Antibody Fv design against nurse shark liver fatty acid-binding protein

The target was the liver fatty acid-binding protein of the nurse shark, Ginglymostoma cirratum, one of a family of small proteins that carry lipids inside a β-barrel. The site lay where a helix sits beside a turn between two strands, presenting both nonpolar side chains and exposed backbone.

Target sequence: VEAFLGSWKLQKSHNFDEYMKNLDVSLAQRKVATTVKPKTIISLDGDVITIKTESTFKSTNIQFKLAEEFDETTADNRTTKTTVKLENGKLVQTQRWDGKETTLVRELQDGKLILTCTMGDVVCTREYVREQ

Starting Fv sequences: VH: EVQLVQSGAEVKKPGSSVKVSCKASGGTFSKSVVSWVRQAPGQGLEWMGGIFVLVDVTNYAQKFQGRVTITADESTSTAYMELSSLRSEDTAVYYCARSESEDTPLTEQSWGQGTLVTVSS VL: NFMLTQPHSVSESPGKTVTISCTRSSGSIDDNYVYWYQQRPGSAPTTVIYRGTERPSGVPDRFSGSIDSSSNSASLTISGLKTEDEADYYCQSGGDEPMSFVFGGGTKLTVL

Co-folded model of the target and the binder:
């Protein structure tokens, strides 16, 4: 978990529009979202992890303990049951709502934070660089 | 510095339409979010809708859906708000405002001078 | 959507400090940036605080903004009150839909 801590800024995004489509995000909201390069701040206080994602139009802030399910309101206004686990050095976030499921996997590659979002057959990758 | 200059006051009859213009100078209009906000006499500020010029997305407050149309003309750096089927309760000062976006510096937030629209029979 | 609640009016003497609250009814105050506007009679609003805590160039440093996540609120604090500060003050947050605004009801500040 310690390796993930810090401030990260979005640098590249691949297939994000298709991922959002699979989440039933409106065309208008998708167009606006593609203009945004959010900052993600990951911190730890005791055993509580905080992931803040900040952007011009919307910010989210989740706090959780590993492997403990919590209620999450997502940036696209889904209310999900969410669990985050550390598996093979990766932070694996699973969101469940209305019988559906999406995963958000964070891993470190060459000093970058790679976020892989999967919904059904659609895979999105978002690459973040560390910010000081 | 971004300046927003709006068209002049209008007197309208019930059932007609009004189109208010908002011309921007300074800054980058093509990357702007322009919001329209009105204020009835003695009342607070009420959001009507907005346009994100960069991606050509408009959004309207539910109360005005079907009566308001917001457009932008990049060649003249001008946004427009048209409100149809006017009623006496639409009497208000109408403001345009330039809102923050990823590509718009925070110091470029500004409001137009306001346009009084009076609806009377 | 949610509501932003402000006191209807506040008053204080010149040289003193006033704080105007802005409480969000549902969801988190941290979900969207909060802005503060000053409006003098007969004039358009002007921005005095953006992103909850930042001052635009030209706004005196006696104006400050803060966010309190525990009370789900934002605050505008004006210290060293001057008679020219007498105005209506509005908080505003982004809403659930893109580009949407949610305004507080406004607070009339009287400097006595």
């Amino acid at each position: 978990v310690e390796a993930f801590l810090g401030s990260w800024k979005l640098q590249k995004s691949h297939n994000f529009d298709e991922y959002m489509k699979n989440l039933d995000v409106s065309l208008a909201q998708r167009k606006v979202a593609t203009t945004v390069k959010p900052k993600t701040i990951i911190s730890l206080d005791g055993d509580v992890i905080t992931i803040k994602t900040e952007s011009t139009f919307k910010s989210t802030n989740i706090q959780f303990k590993l492997a403990e399910e919590f209620d999450e309101t997502t940036a696209d206004n889904r209310t999900t049951k969410t669990t985050v686990k550390l598996e093979n050095g990766k932070l694996v976030q699973t969101q469940r709502w209305d019988g559906k499921e999406t995963t958000l996997v964070r891993e470190l590659q060459d000093g970058k934070l790679i976020l892989t979002c999967t919904m059904g057959d659609v895979v999105c990758t978002r690459e973040y660089v560390r910010e000081q | 510095e971004v300046q927003l200059v709006q068209s002049g006051a209008e007197v309208k009859k019930p059932g007609s339409s009004v189109k208010v213009s908002c011309k921007a100078s300074g800054g980058t209009f093509s990357k702007s979010v322009v919001s329209w906000v009105r204020q009835a006499p003695g009342q607070g500020l009420e959001w009507m809708g907005g346009i994100f010029v960069l991606v050509d997305v408009t959004n309207y407050a539910q109360k005005f859906q079907g009566r308001v149309t917001i457009t932008a003309d990049e060649s003249t750096s001008t946004a427009y708000m048209e409100l149809s089927s006017l009623r006496s309760e639409d009497t208000a000062v109408y403001y345009c405002a330039r809102s923050e976006s990823e590509d718009t510096p925070l110091t470029e937030q500004s409001w137009g001078q306001g346009t009084l629209v009076t609806v009377s029979s | 959507n949610f509501m932003l609640t402000q006191p209807h009016s506040v008053s204080e003497s010149p040289g003193k400090t006033v704080t105007i609250s802005c409480t969000r009814s549902s969801g988190s105050i941290d979900d969207n940036y909060v802005y503060w506007y000053q409006q003098r009679p007969g004039s358009a609003p002007t921005t005095v605080i953006y992103r909850g805590t930042e001052r635009p160039s030209g706004v005196p440093d006696r104006f400050s903004g803060s966010i309190d996540s525990s009370s789900n609120s934002a605050s505008l604090t004006i210290s060293g009150l001057k008679t020219e500060d007498e105005a209506d003050y509005y908080c505003q947050s982004g809403g659930d839909e893109p580009m949407s605004f949610v305004f507080g009801g406004g607070t009339k500040l009287t400097v006595l």

Binder residues are marked HC for the heavy chain or LC for the light chain, and unmarked residues belong to the target. Numbering is sequential along each chain, with no antibody scheme applied. All structures and binding effects here were computed rather than measured, and may be mistaken.

In the starting model, CDR-H2 lay against Ala28, Lys31, Val32 and Thr35 of the helix, while CDR-L3 met Gln29 and Val32. Loops from both chains reached the stretch from Ser55 to Ser59, which includes the turn. Each step mutated the incumbent, meaning the best design so far, and was judged against it.

Step 1. HC Phe52 to Met, in CDR-H2, came out behind in the prediction. The phenylalanine had rested against Val32, Thr35 and Phe57, bridging helix and turn, and methionine reached the same residues. The contacts alone therefore did not explain the loss, although a flat, rigid ring may fill this space better than a flexible chain. The starting design remained the incumbent.

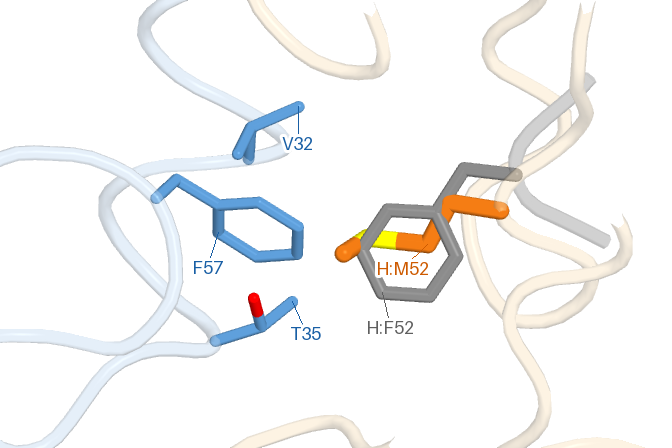
HC Phe52 to Met beside Val32, Thr35 and Phe57, with the old side chain in gray, the new one in orange and target residues in blue. Each close-up shows one of several predicted models, with close polar atoms joined by dashes; only those that persist from model to model count as bonds in the text.

Step 2. With HC Val57 to Trp, also in CDR-H2, predicted affinity was far lower. The valine had fitted against Ala28, Lys31 and Val32 on the helix, whereas the tryptophan variant could not be placed reliably on the target. A plausible reading is that the loop approached the helix too closely to admit a bulky indole ring. The valine was kept.

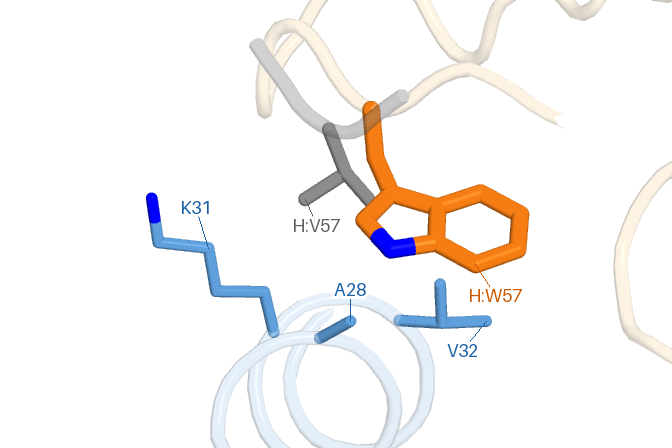
HC Val57 to Trp, with target residues Ala28, Lys31 and Val32.

Step 3. HC Val55 to Tyr and HC Val57 to Arg, made together, were far inferior by the score and were discarded. Both valines had touched Lys31, and once they were replaced the model gave no dependable arrangement of the complex. Arginine might have been repelled by that lysine, but crowding at HC position 57 would account for this step and the previous one alike. The tyrosine's share could not be separated.

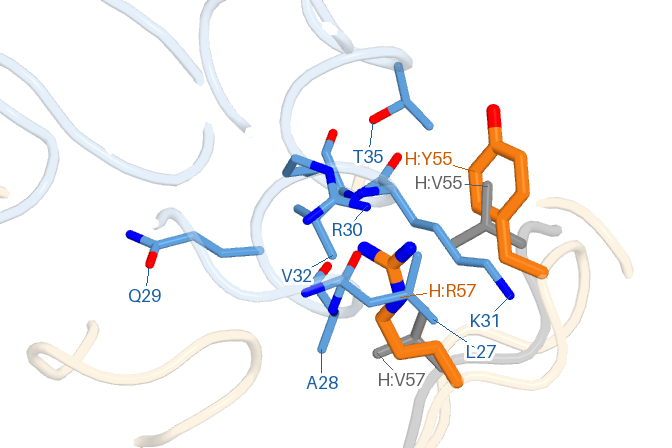
HC Val55 to Tyr and HC Val57 to Arg, with the variant laid onto the earlier design's pose beside target residues Leu27 to Val32 and Thr35.

Step 4. LC Asn32 to Tyr, in CDR-L1, made the modelled interaction much stronger and became the incumbent. The asparagine had hydrogen-bonded to the backbone of Phe57. The tyrosine instead lay against Lys58, whose long hydrocarbon stem is a suitable partner for an aromatic ring. The Fv also shifted, bringing HC Val55 onto Thr35 and HC Leu106 onto Thr56 and Phe57, while HC Phe52 left Thr35 and LC Tyr33 left Thr56. The gain may thus have come from the new seating as well as from the ring itself.

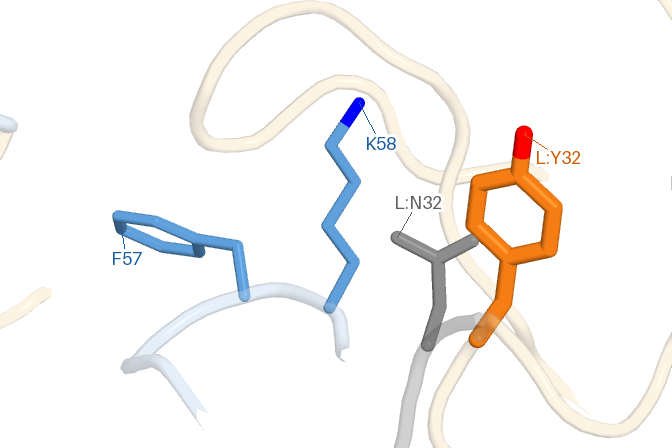
LC Asn32 to Tyr, with target residues Phe57 and Lys58.

Step 5. The pair LC Asp30 to Gly and LC Met99 to Val came out ahead in the prediction, and both were carried forward. In CDR-L1, a backbone hydrogen bond with Ser59 gave way to a glancing contact. In CDR-L3, valine took over the methionine's contact with Phe57, and neighbouring LC Pro98 now reached Ala28. A compact side chain may have let that loop settle closer, but neither mutation was tested alone.

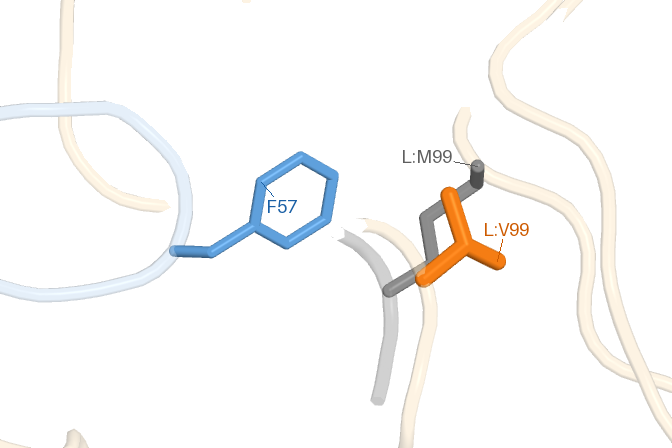
LC Met99 to Val, with target residue Phe57.

Step 6. Combining HC Asp103 to Ile with LC Asp96 to Gly lowered predicted affinity. HC Asp103, in CDR-H3, had formed a salt bridge with Lys9 and a hydrogen bond to the backbone of Lys37. LC Asp96, in CDR-L3, had paired with Lys58 and hydrogen-bonded with Gln29 and Asn77. Isoleucine found no lasting partner, and glycine only grazed Lys58. Losing these polar interactions probably outweighed the contacts gained elsewhere, though the cost could not be divided between the mutations. Both aspartates stayed.

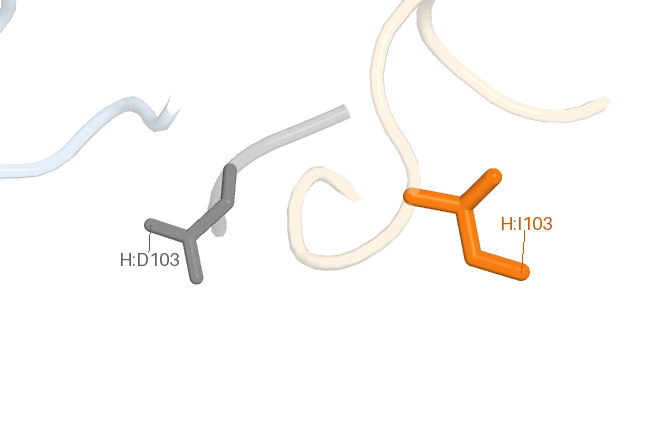
HC Asp103 to Ile, with the old binder laid onto the new pose and no target residue close enough to be drawn.

Step 7. HC Asp56 to Asn left predicted affinity about the same. This CDR-H2 aspartate had only brushed Lys31, and the asparagine made no consistent contact. Removing the charge apparently mattered little, a reminder that an acid near a lysine need not form a useful salt bridge. The incumbent stood.

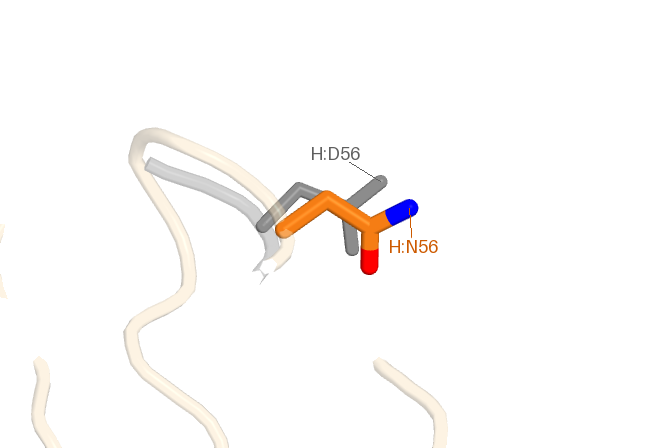
HC Asp56 to Asn, with no target residue near enough to be shown.

Step 8. The modelled interaction got weaker with HC Leu106 to Gln, in CDR-H3. Glutamine preserved the main-chain hydrogen bond with Thr56 and the contact with Phe57, but lost the leucine's packing against Thr56. A branched hydrocarbon probably suited the threonine methyl group and the adjacent ring better than a polar amide did. Leucine was retained.

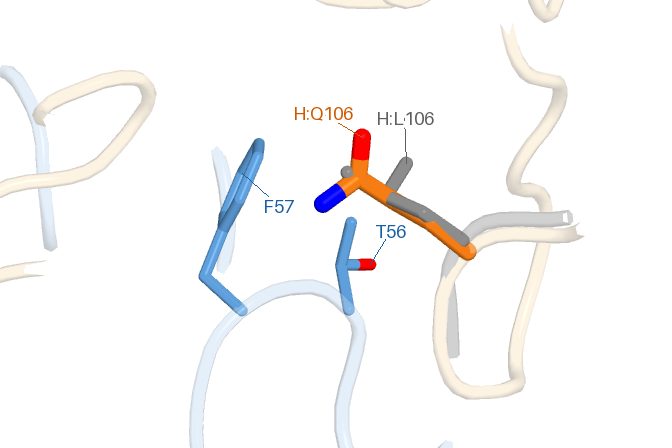
HC Leu106 to Gln, with target residues Thr56 and Phe57.

Step 9. HC Pro105 to His, one position earlier in that loop, was superior by the score and became the incumbent. Neither residue did more than skim Ser55 and Thr56, and the differences appeared in the neighbours. HC Asp103 gained backbone hydrogen bonding with Thr56 and HC Thr104 reached Lys39, while HC Leu106 gave up its main-chain bond to Thr56. Because proline restricts the backbone, its removal may have allowed CDR-H3 to take a better-fitting shape.

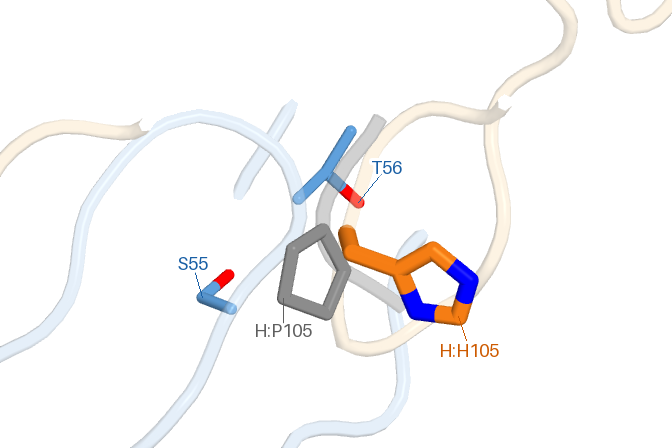
HC Pro105 to His, with target residues Ser55 and Thr56.

Step 10. HC Asp103 to Glu fell behind in the prediction and was dropped. The salt bridge with Lys9 survived, but the hydrogen bonding to Lys37 changed and the bond between the residue's main chain and that of Thr56 disappeared. HC Ser101 also lost Thr56, and both HC Thr104 and LC Arg51 lost Glu54. Since the charge was unchanged, the extra methylene group probably disturbed the fit of the loop.

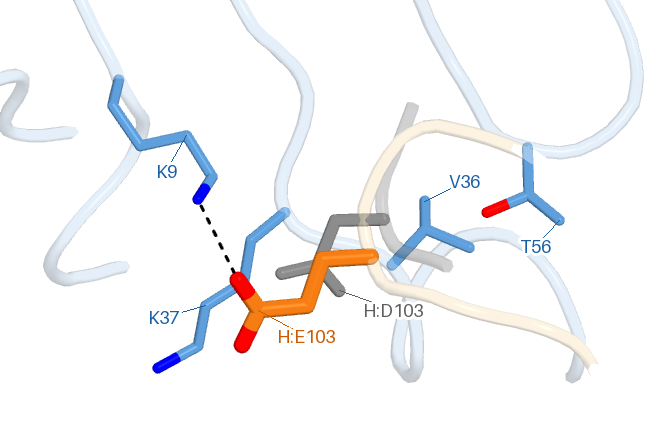
HC Asp103 to Glu, with target residues Lys9, Val36, Lys37 and Thr56.

Step 11. LC Gly30 to His came out level in the prediction. Where glycine had scarcely reached Ser59, histidine made a backbone hydrogen bond with it and leaned against Asn61. These additions brought no evident benefit, perhaps because they lay at the rim of the site, where water competes well. Glycine stayed in the incumbent.

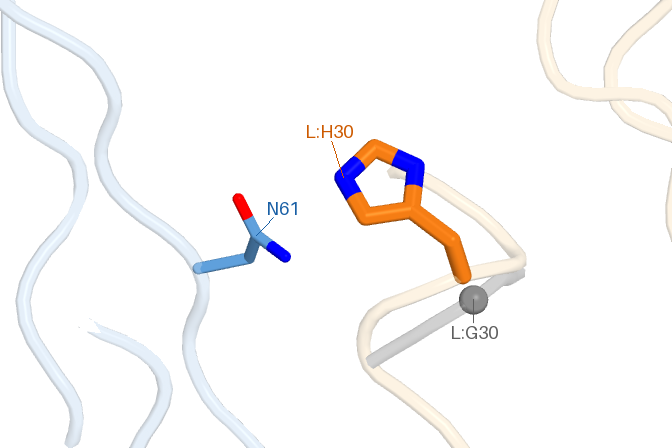
LC Gly30 to His, with target residue Asn61.

Step 12. After LC Arg51 to His, in CDR-L2, the modelled interaction was about as strong as before, and the mutation was not adopted. The arginine's salt bridge with Glu54 vanished, as did the hydrogen bond from HC Ser101 to Thr56, while LC Tyr33 gained contacts with Ser59 and the backbone of Lys58. Either the gains offset the losses or the lost interactions had been worth little.

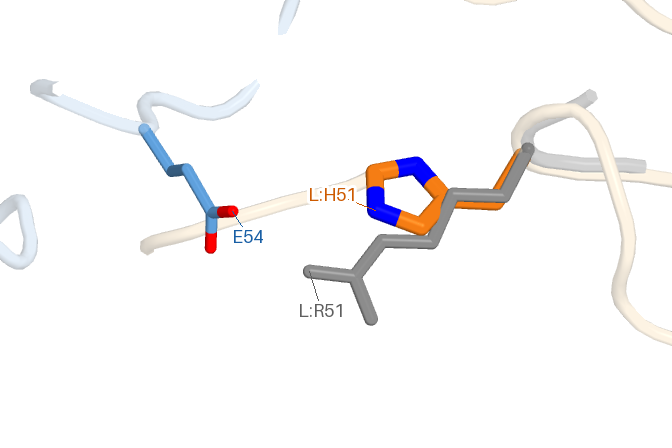
LC Arg51 to His, with target residue Glu54.

Step 13. HC Thr104 to Val together with LC Phe101 to Leu proved inferior by the score. The valine kept the threonine's contacts with Lys39 and Glu54 and added Pro38, but the leucine, in CDR-L3, failed to hold the phenylalanine's contact with Phe57. Polar links to Gln29, Glu54 and Thr56 were lost elsewhere. A gap beside Phe57 is a reasonable explanation, although the valine may also have contributed. Neither mutation was kept.

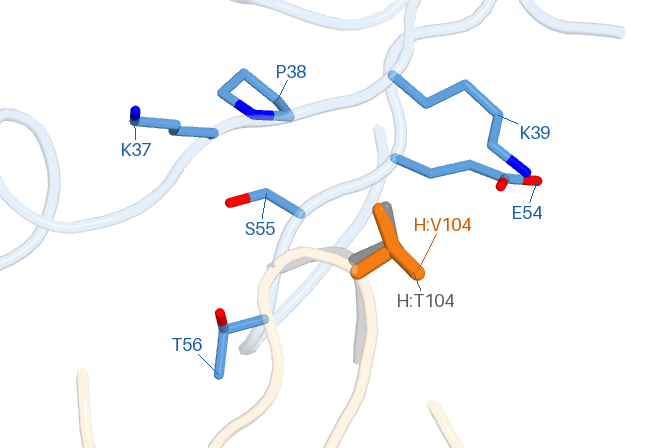
HC Thr104 to Val, with target residues including Pro38, Lys39 and Glu54.

Step 14. LC Arg51 to Asn and LC Glu97 to Asn jointly made no appreciable difference to predicted affinity. The salt bridge with Glu54 was again removed. LC Glu97, in CDR-L3, had hydrogen-bonded to Ser26 and rested against Gln29, and its replacement kept only a faint contact with the latter. Taken with step 12, this suggested that the bridge to Glu54 was dispensable. The incumbent was unchanged.

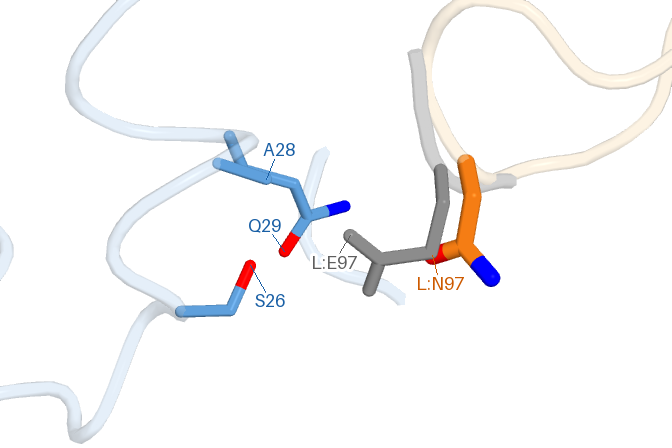
LC Glu97 to Asn, with target residues Ser26, Ala28 and Gln29.

Step 15. LC Asp31 to His with LC Glu97 to Gly was roughly equal by the score and was not carried forward. Histidine maintained the main-chain hydrogen bond with Ser59, a kind of bond that needs no particular side chain. Glycine gave up the bond to Ser26, as asparagine had. The salt bridge from LC Asp96 to Lys58 also went, hinting that its loss alone had not caused the decline in step 6.

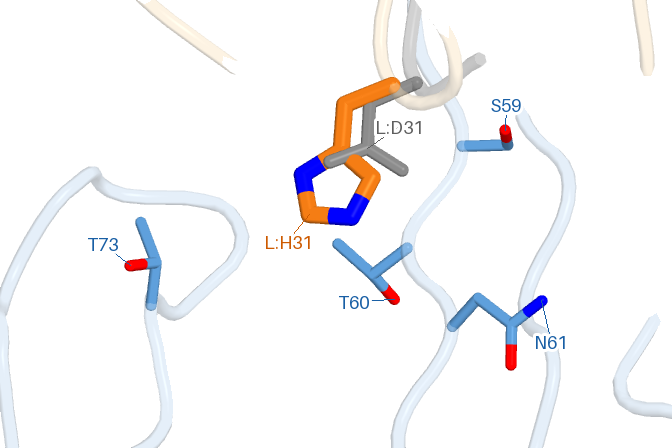
LC Asp31 to His, with target residues Ser59, Thr60, Asn61 and Thr73.

Step 16. Predicted affinity was lower for LC Pro98 to Trp. This CDR-L3 proline had nestled against Ala28, Gln29, Val32 and Phe57. Tryptophan held Val32 and Phe57 but exchanged the others for Ala33 and Lys58, and hydrogen bonds from other binder residues to Gln29, Lys37 and Thr56 were lost. The large ring probably fitted poorly between helix and turn and displaced the surrounding loops. Proline was retained.

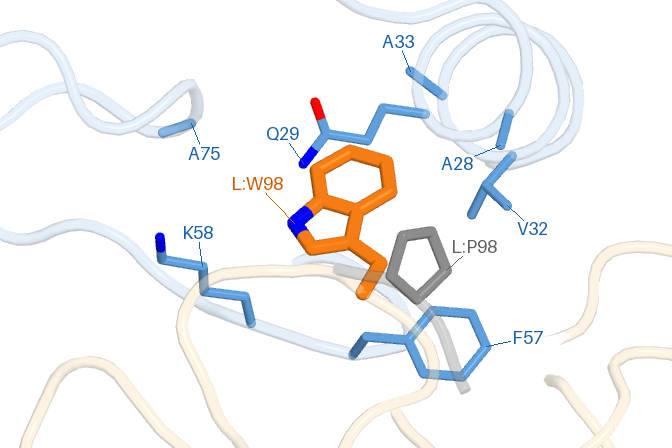
LC Pro98 to Trp, with target residues including Ala28, Gln29, Val32, Ala33, Phe57 and Lys58.

Step 17. LC Tyr33 to Phe combined with LC Pro98 to Gly weakened the modelled interaction, so the incumbent stood. The CDR-L1 tyrosine had hydrogen-bonded to the backbone of Ser55 and lain along Thr56, Phe57 and Lys58. Phenylalanine, lacking the hydroxyl, made only marginal contact with Ser55 and Thr56, while glycine left the helix and hardly reached Phe57. Either loss could have been responsible. With step 16, the result was consistent with a need for a compact side chain at LC position 98.

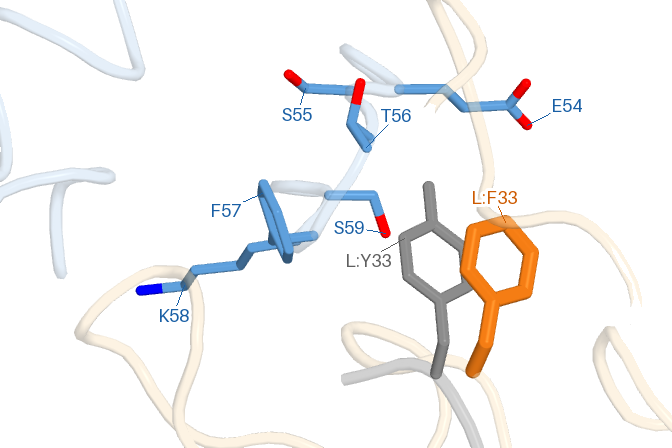
LC Tyr33 to Phe, with target residues Glu54 to Ser59.

The best design overall was the incumbent from step 9, which carried LC Asp30 to Gly, LC Asn32 to Tyr, LC Met99 to Val and HC Pro105 to His. Its predicted affinity was far higher than that of the start, and its interface was modelled with confidence.

Final Fv sequences: VH: EVQLVQSGAEVKKPGSSVKVSCKASGGTFSKSVVSWVRQAPGQGLEWMGGIFVLVDVTNYAQKFQGRVTITADESTSTAYMELSSLRSEDTAVYYCARSESEDTHLTEQSWGQGTLVTVSS VL: NFMLTQPHSVSESPGKTVTISCTRSSGSIGDYYVYWYQQRPGSAPTTVIYRGTERPSGVPDRFSGSIDSSSNSASLTISGLKTEDEADYYCQSGGDEPVSFVFGGGTKLTVL

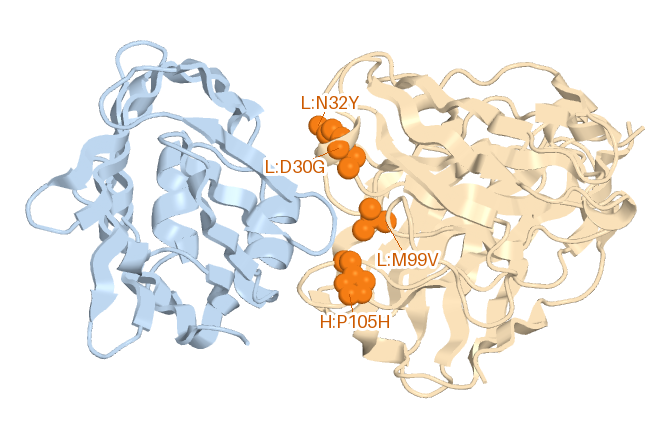
The whole final complex, with the target in pale blue, the binder in pale orange and side chains that differ from the start as orange spheres.

The predictions favored a binder that surrounded Phe57 and the neighbouring helix face with closely fitting nonpolar side chains. These included aromatic rings at HC Phe52 and LC Phe101, branched hydrocarbons at HC Leu106 and LC Val99, and compact residues against the helix at HC Val55, HC Val57 and LC Pro98. Along the turn, they favored LC Tyr32 against Lys58 and LC Tyr33 bonded to the backbone of Ser55. The preferences at HC position 55 and LC positions 33, 99 and 101 were less certain, since they rested on paired mutations.

On the polar side, the predictions favored the short acid HC Asp103, which linked Lys9, Lys37 and Thr56, with histidine in place of proline at HC position 105. LC Asp96 was prudent to keep, though never tested alone. HC position 56 and LC positions 30, 31, 51 and 97 tolerated the substitutions tried. The changes to avoid, by these predictions, were bulky residues against the helix, loss of the rings or the leucine around Phe57, and any lengthening of the acid facing Lys9.